Designing a minibinder against Ruminobacter Cas2

The target was the CRISPR-associated endonuclease Cas2 from Ruminobacter.

Target sequence: MIGGVMMSDNNPKYVICYDVSDDKRRRSLVRCLNFYGDRVQGSVFEAFLDPDLLDEMQFKISKIIDDRTDSVFIYPLNGVTEALVKRMGANNYDVPERSSFFIM

Starting binder sequence: GIEFTKTEFKSSNVKYYEIIARKNGERVATFLIFQNSDGLFTIVMIKHEGDNIEVVERVPEEELEEVVKELVEKYLQ

All structures and binding effects described here were predicted by computer, not measured in a laboratory.

1. In the starting binder, the targets of I20S/Q35V/I53A were strand residues: Ile20 and Gln35 grazed target Thr81 and Asp19, respectively, while Ile53 packed against target Val40 and Glu46. The mutant appeared detrimental to predicted binding and was dropped. Ser20 lost contact, Val35 still grazed Asp19, and Ala53 scarcely reached Val40. Lost packing at position 53 was the likeliest cause.

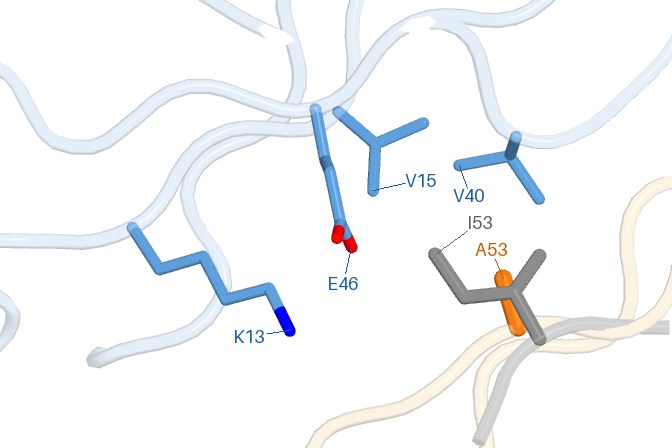
I53A near target Val40 and Glu46, with the old side chain gray, the new one orange and target residues blue. Each close-up shows one of several predicted models, with close polar atoms joined by dashes; a bond that most other predictions lack is treated as absent in the text.

2. N13Q/F34R/I46K changed a free loop residue and two strand residues: Phe34 lay against target Cys17 and Phe73, and Ile46 against target Val15, Tyr75 and Leu77. The predicted effect on binding was a large reduction. No reliable bound arrangement emerged, plausibly because burying charges against these largely nonpolar surfaces is costly.

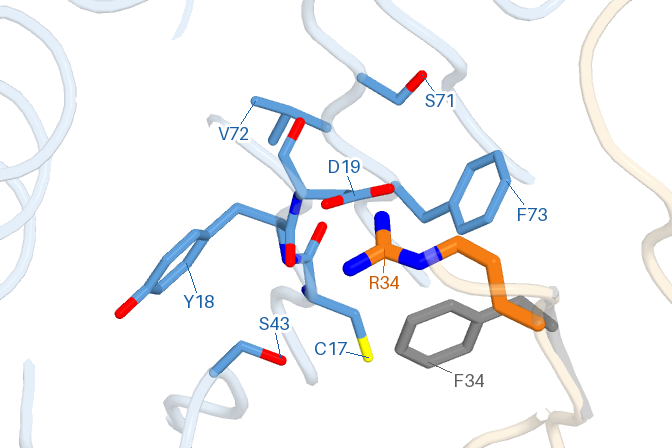
F34R, overlaid on the earlier design's pose, near target Cys17, Asp19 and Phe73.

3. Of the residues altered by I19Y/T30F/H48M, only Thr30 held a steady contact, with target Tyr75. Modeling suggested that the binder retained its affinity, and the starting design stayed. Phe30 also met Tyr75 and Tyr19 reached target Phe101, while Met48 remained free. Binder Glu18 lost its hold on Tyr75, perhaps offsetting the added packing.

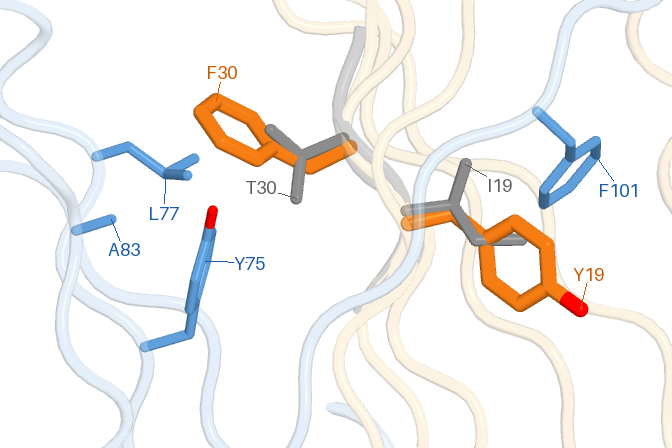
T30F and I19Y with target Tyr75, Leu77 and Phe101.

4. E8L/R27P/R58K replaced Glu8, backbone-paired with target Glu97; Arg27, which hydrogen-bonded to target Tyr75 and touched Thr81; and the unengaged Arg58. The mutant was a comparable predicted hit and was not kept. Leu8 preserved the pairing, which uses only main-chain atoms. Pro27 lost the arginine's contacts, suggesting they were dispensable.

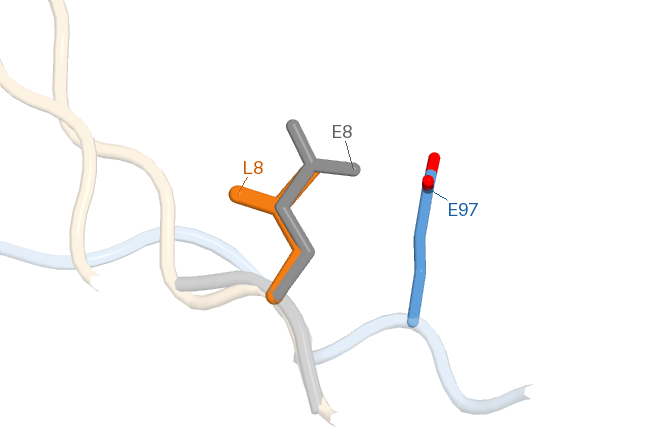
E8L beside target Glu97.

5. E3Y/K6R/I53E altered Glu3, which brushed target Phe102; Lys6, which paired with the backbone of target Ser99 and leaned on Phe101; and Ile53. It appeared strongly detrimental to predicted binding. The complex could not be placed with confidence. One plausible culprit was Glu53, which would bring negative charge toward target Glu46 and the nonpolar Val40.

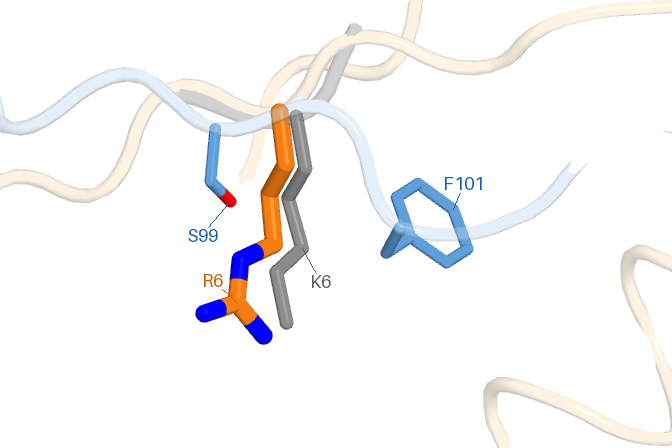
K6R, overlaid on the earlier design's pose, with target Ser99 and Phe101.

6. E3F/E18Y/D51Y put aromatic rings in place of Glu3, of Glu18, hydrogen-bonded to target Tyr75, and of Asp51, close to the like-charged target Glu46. The predicted effect was neutral, so nothing was adopted. Phe3 met target Phe101 and Ile103, Tyr18 covered target Tyr75, Glu82 and Val85, and Tyr51 engaged target Leu77. Losses at binder Lys6 and Thr7 may have canceled these gains.

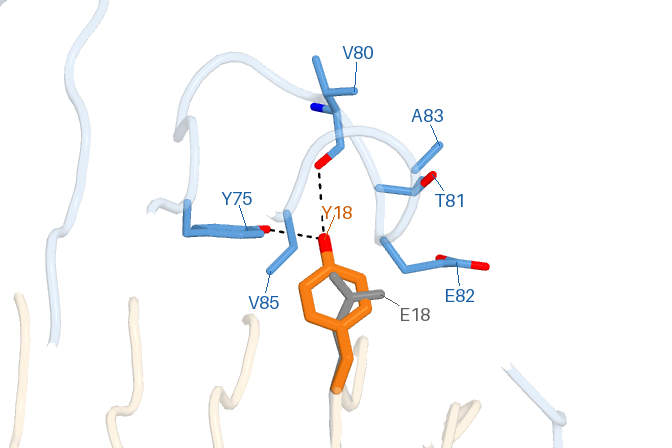
E18Y with target Tyr75, Glu82 and Val85.

7. G1M/I2F/Y16F changed the free Gly1, the loosely placed Ile2 near the target's C-terminus, and Tyr16, which rested on target Phe73. In the model, the binder retained its affinity, and the best design so far was unchanged. Met1 touched target Met104, Phe2 paired with the backbone of target Ile103, and Phe16 added target Val85. These extra contacts brought no evident benefit.

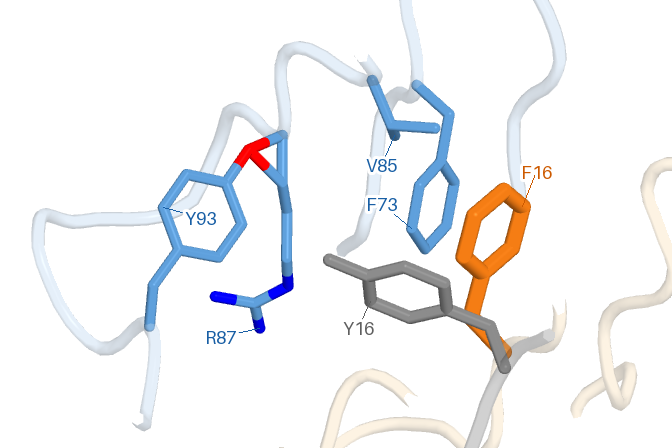
Y16F with target Phe73 and Val85.

8. S11D/F34L/I53G replaced Ser11, which touched target Asn92, and the packing residues Phe34 and Ile53. This mutant was a weaker predicted hit. Asp11 formed a salt bridge with target Arg87 and Leu34 kept the phenylalanine's partners, but Gly53 hardly touched target Val40, and the binder's first strand lost hydrogen bonds. As with alanine, shrinking position 53 probably cost useful packing.

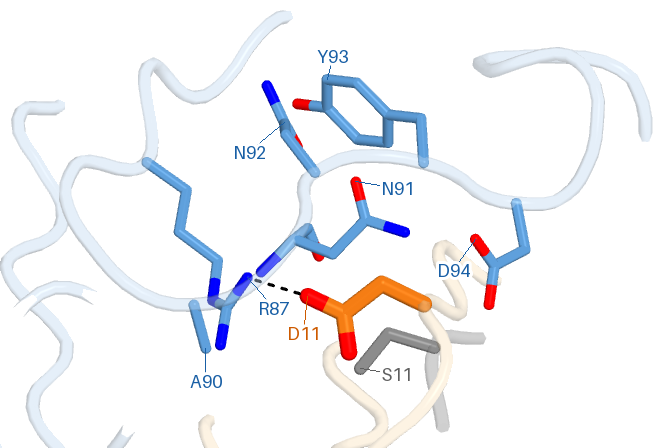
S11D with target Arg87, Asn91 and Asn92.

9. K6M/Y16F/N36R revisited Lys6 and Tyr16 and replaced Asn36, a third-strand residue that only brushed target Asp19. It appeared beneficial to predicted binding and became the best design so far. Met6 kept the lysine's contacts, and Phe16 shifted from target Phe73 to Val85. Arg36 formed a salt bridge with Asp19 and hydrogen-bonded to target Ser43 and the Tyr18 backbone. Since Y16F had already featured in a neutral mutant, this long cationic side chain was the leading, though unisolated, explanation.

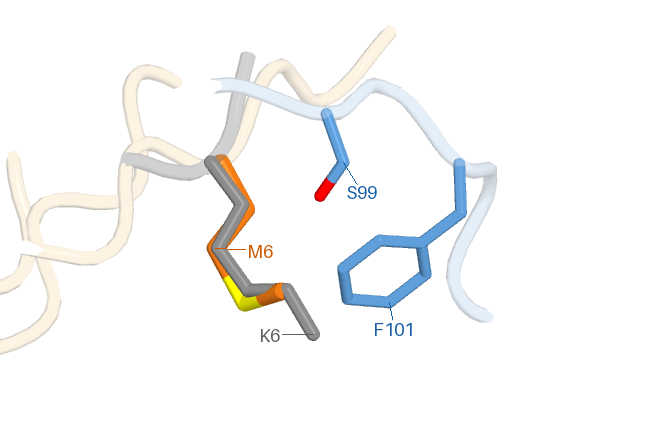
K6M with target Ser99 and Phe101.

10. F16Y/I20R/V55H, built on that design, changed Phe16 on target Val85, the now unengaged Ile20, and Val55, nestled against target Gln41 and Val44. The predicted effect was a large reduction. Tyr16 turned to target Tyr75, Arg20 touched target Glu82, and His55 lost Val44. Tyrosine had been tolerated at position 16 originally, so the other replacements were more suspect, particularly a polar ring on a nonpolar patch.

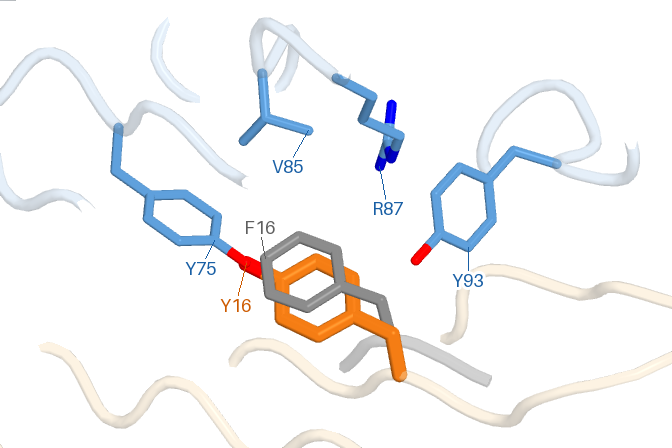
F16Y with target Tyr75 and Val85.

11. K10I/L32A/V55I altered Lys10, barely in reach of target Tyr93; Leu32, on target Val15 and Tyr75; and Val55. Modeling suggested that the binder lost affinity. Ile10 remained peripheral and Ile55 added target Val40, but Ala32 kept only Tyr75. Shortening the leucine may have left a hollow that extra packing elsewhere could not repay.

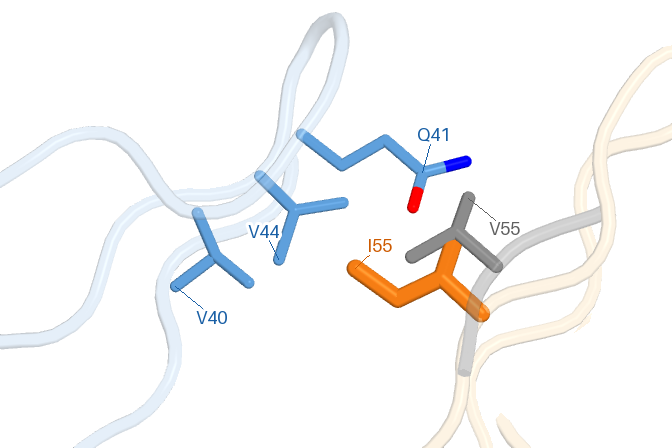
V55I with target Val40, Gln41 and Val44.

12. N13L/I19Y/S37A replaced the free Ile19 and two loop residues, Asn13 and Ser37, hydrogen-bonded to target Asn91 and Asp19, respectively. The mutant was a weaker predicted hit. Leu13 moved to target Ala90, Tyr19 again met target Phe101, and Ala37 kept only its backbone bond to Asp19. With I19Y tolerated earlier, the lost side-chain hydrogen bonds seemed the likelier cause.

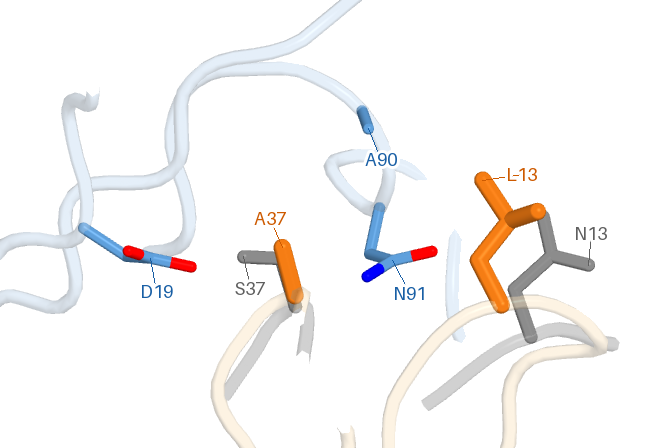
N13L and S37A with target Asp19, Ala90 and Asn91.

13. E18L/I46S/E65R changed Glu18 at target Tyr75, Ile46 on target Val15 and Leu77, and Glu65, a helix residue away from the interface. It appeared strongly detrimental to predicted binding. Leu18 packed against target Tyr75 and Glu82, Arg65 stayed free, and Ser46 retained only Leu77. Together with the earlier lysine, this suggested that position 46 needed hydrophobic bulk.

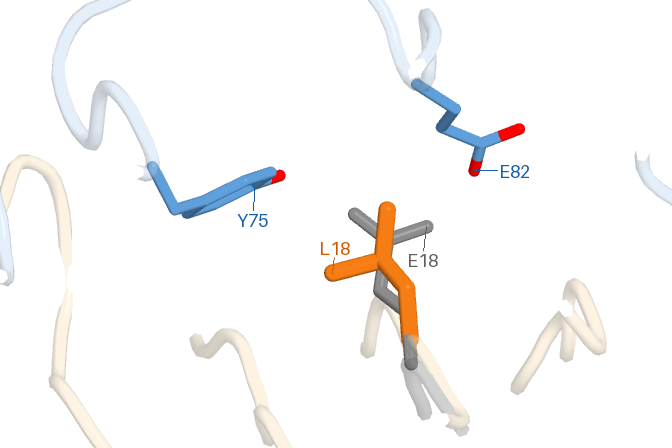
E18L with target Tyr75 and Glu82.

14. S12K/V14K/E18F replaced the unengaged loop residue Ser12, along with Val14 on target Asn91 and Glu18 on target Tyr75, both in the second strand. The predicted effect was a large improvement, making this the best design so far. Lys12 stayed free, Lys14 formed a salt bridge with target Asp19, and Phe18 spread across target Tyr75, Thr81, Glu82 and Val85. Both charge pairing and ring packing could have helped. However, tyrosine and leucine at position 18 had come in mutants with no gain, so packing there did not guarantee one.

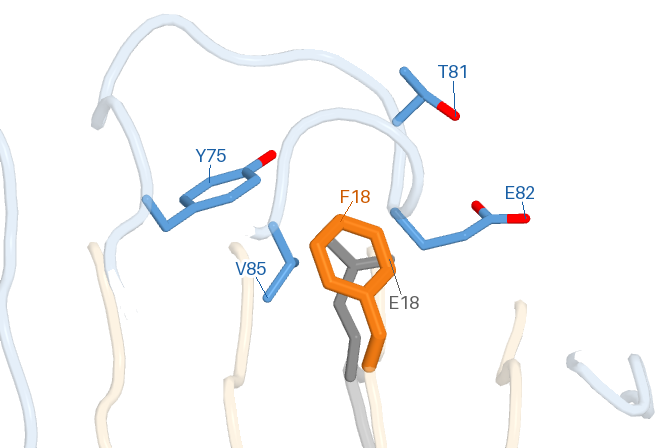
E18F with target Tyr75, Thr81, Glu82 and Val85.

15. T5V/M6K/R27H, made on the new design, altered Thr5, which grazed target Ser99; Met6, backbone-paired with Ser99; and Arg27, now at target Gly79 and Val80. Modeling suggested that affinity was retained, and the mutant was not adopted. Val5 met target Arg98 and Phe101, Lys6 extended its pairing to target Ser100, and His27 kept Val80. The tolerated return to lysine implied that Met6 was not essential.

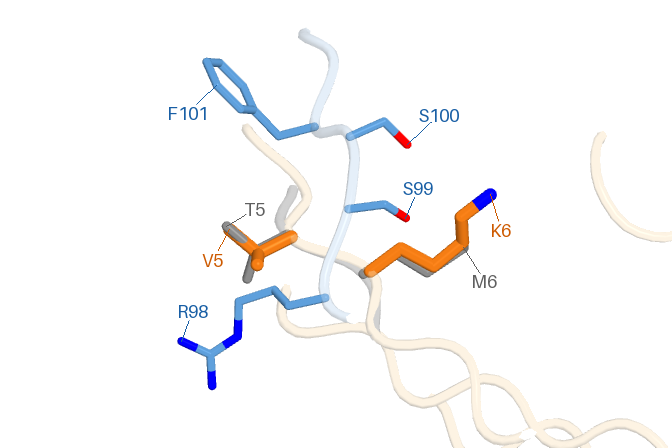
M6K and T5V with target Arg98, Ser99, Ser100 and Phe101.

16. F16N/R27K/L32P replaced Phe16 on target Val85, Arg27, and Leu32 on target Tyr75. The mutant was a far weaker predicted hit. Asn16 touched target Phe73 instead, Lys27 bonded to the target Val80 backbone, and Pro32 still met Tyr75. These contacts explained little, but proline lacks the amide hydrogen for strand pairing and may have disturbed the binder's sheet, while Asn16 sacrificed an aromatic ring.

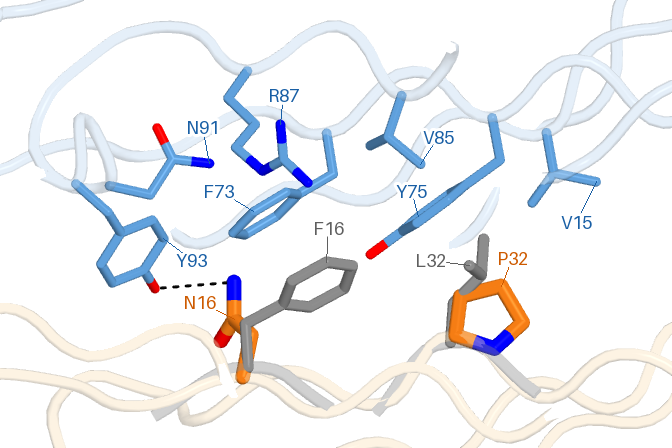
F16N and L32P with target Phe73, Tyr75 and Val85.

17. E8Y/S11T/I20V changed Glu8, paired with the like-charged target Glu97, and Ser11 and Ile20, which grazed target Asn92 and Val80, respectively. It appeared inconsequential for predicted binding and was not kept. Tyr8 maintained the backbone pairing, Thr11 touched target Asn91 through Tyr93, and Val20 lost contact. The repulsion at position 8 had probably cost little.

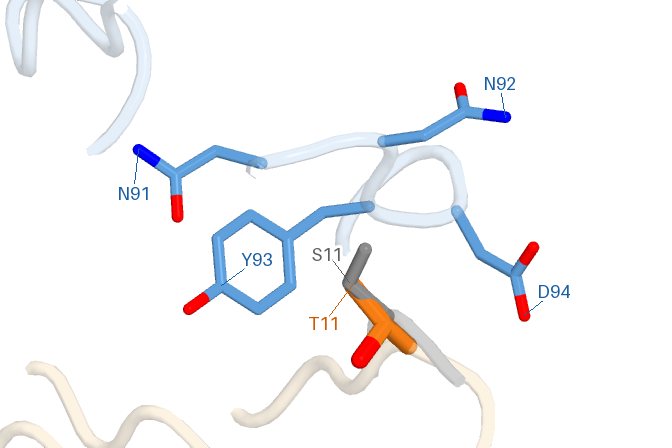
S11T with target Asn91, Asn92 and Tyr93.

The best design overall was mutant 14, which carried K6M/Y16F/N36R and S12K/V14K/E18F. It was predicted to bind far better than the starting design, with a confidently modeled interface.

Final binder sequence: GIEFTMTEFKSKNKKFYFIIARKNGERVATFLIFQRSDGLFTIVMIKHEGDNIEVVERVPEEELEEVVKELVEKYLQ

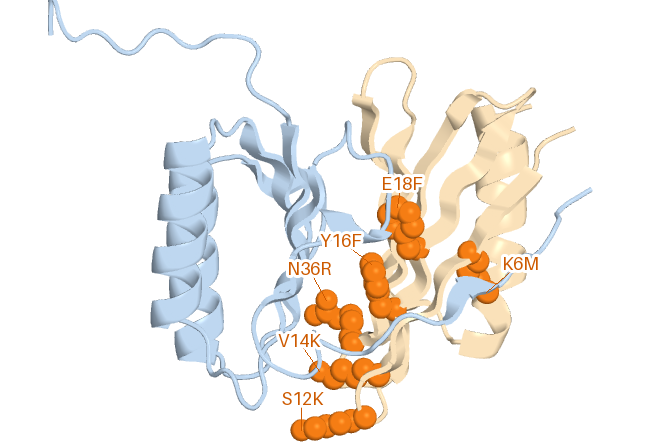
The final complex, with the target pale blue, the binder pale orange and side chains that differ from the start as orange spheres.

Because replacements always came in groups, the lessons for single positions remained inferences. The predictions favored positive charge and hydrogen-bond donors around target Asp19, supplied by binder Lys14, Arg36 and Ser37. They also favored phenylalanines at binder positions 16 and 18, over target Val85 and Tyr75, and retention of the hydrophobic Leu32, Phe34, Ile46, Ile53 and Val55. These covered a target surface that included Val15, Cys17, Val40, Val44, Phe73, Tyr75 and Leu77. The binder's first strand paired with target Glu97 and Ser99 through its backbone and tolerated several side-chain changes, although added contacts toward the target's C-terminus brought no clear gain. Above all, the predictions argued against small or charged residues in the hydrophobic patch, especially at binder positions 46 and 53, and against proline at position 32.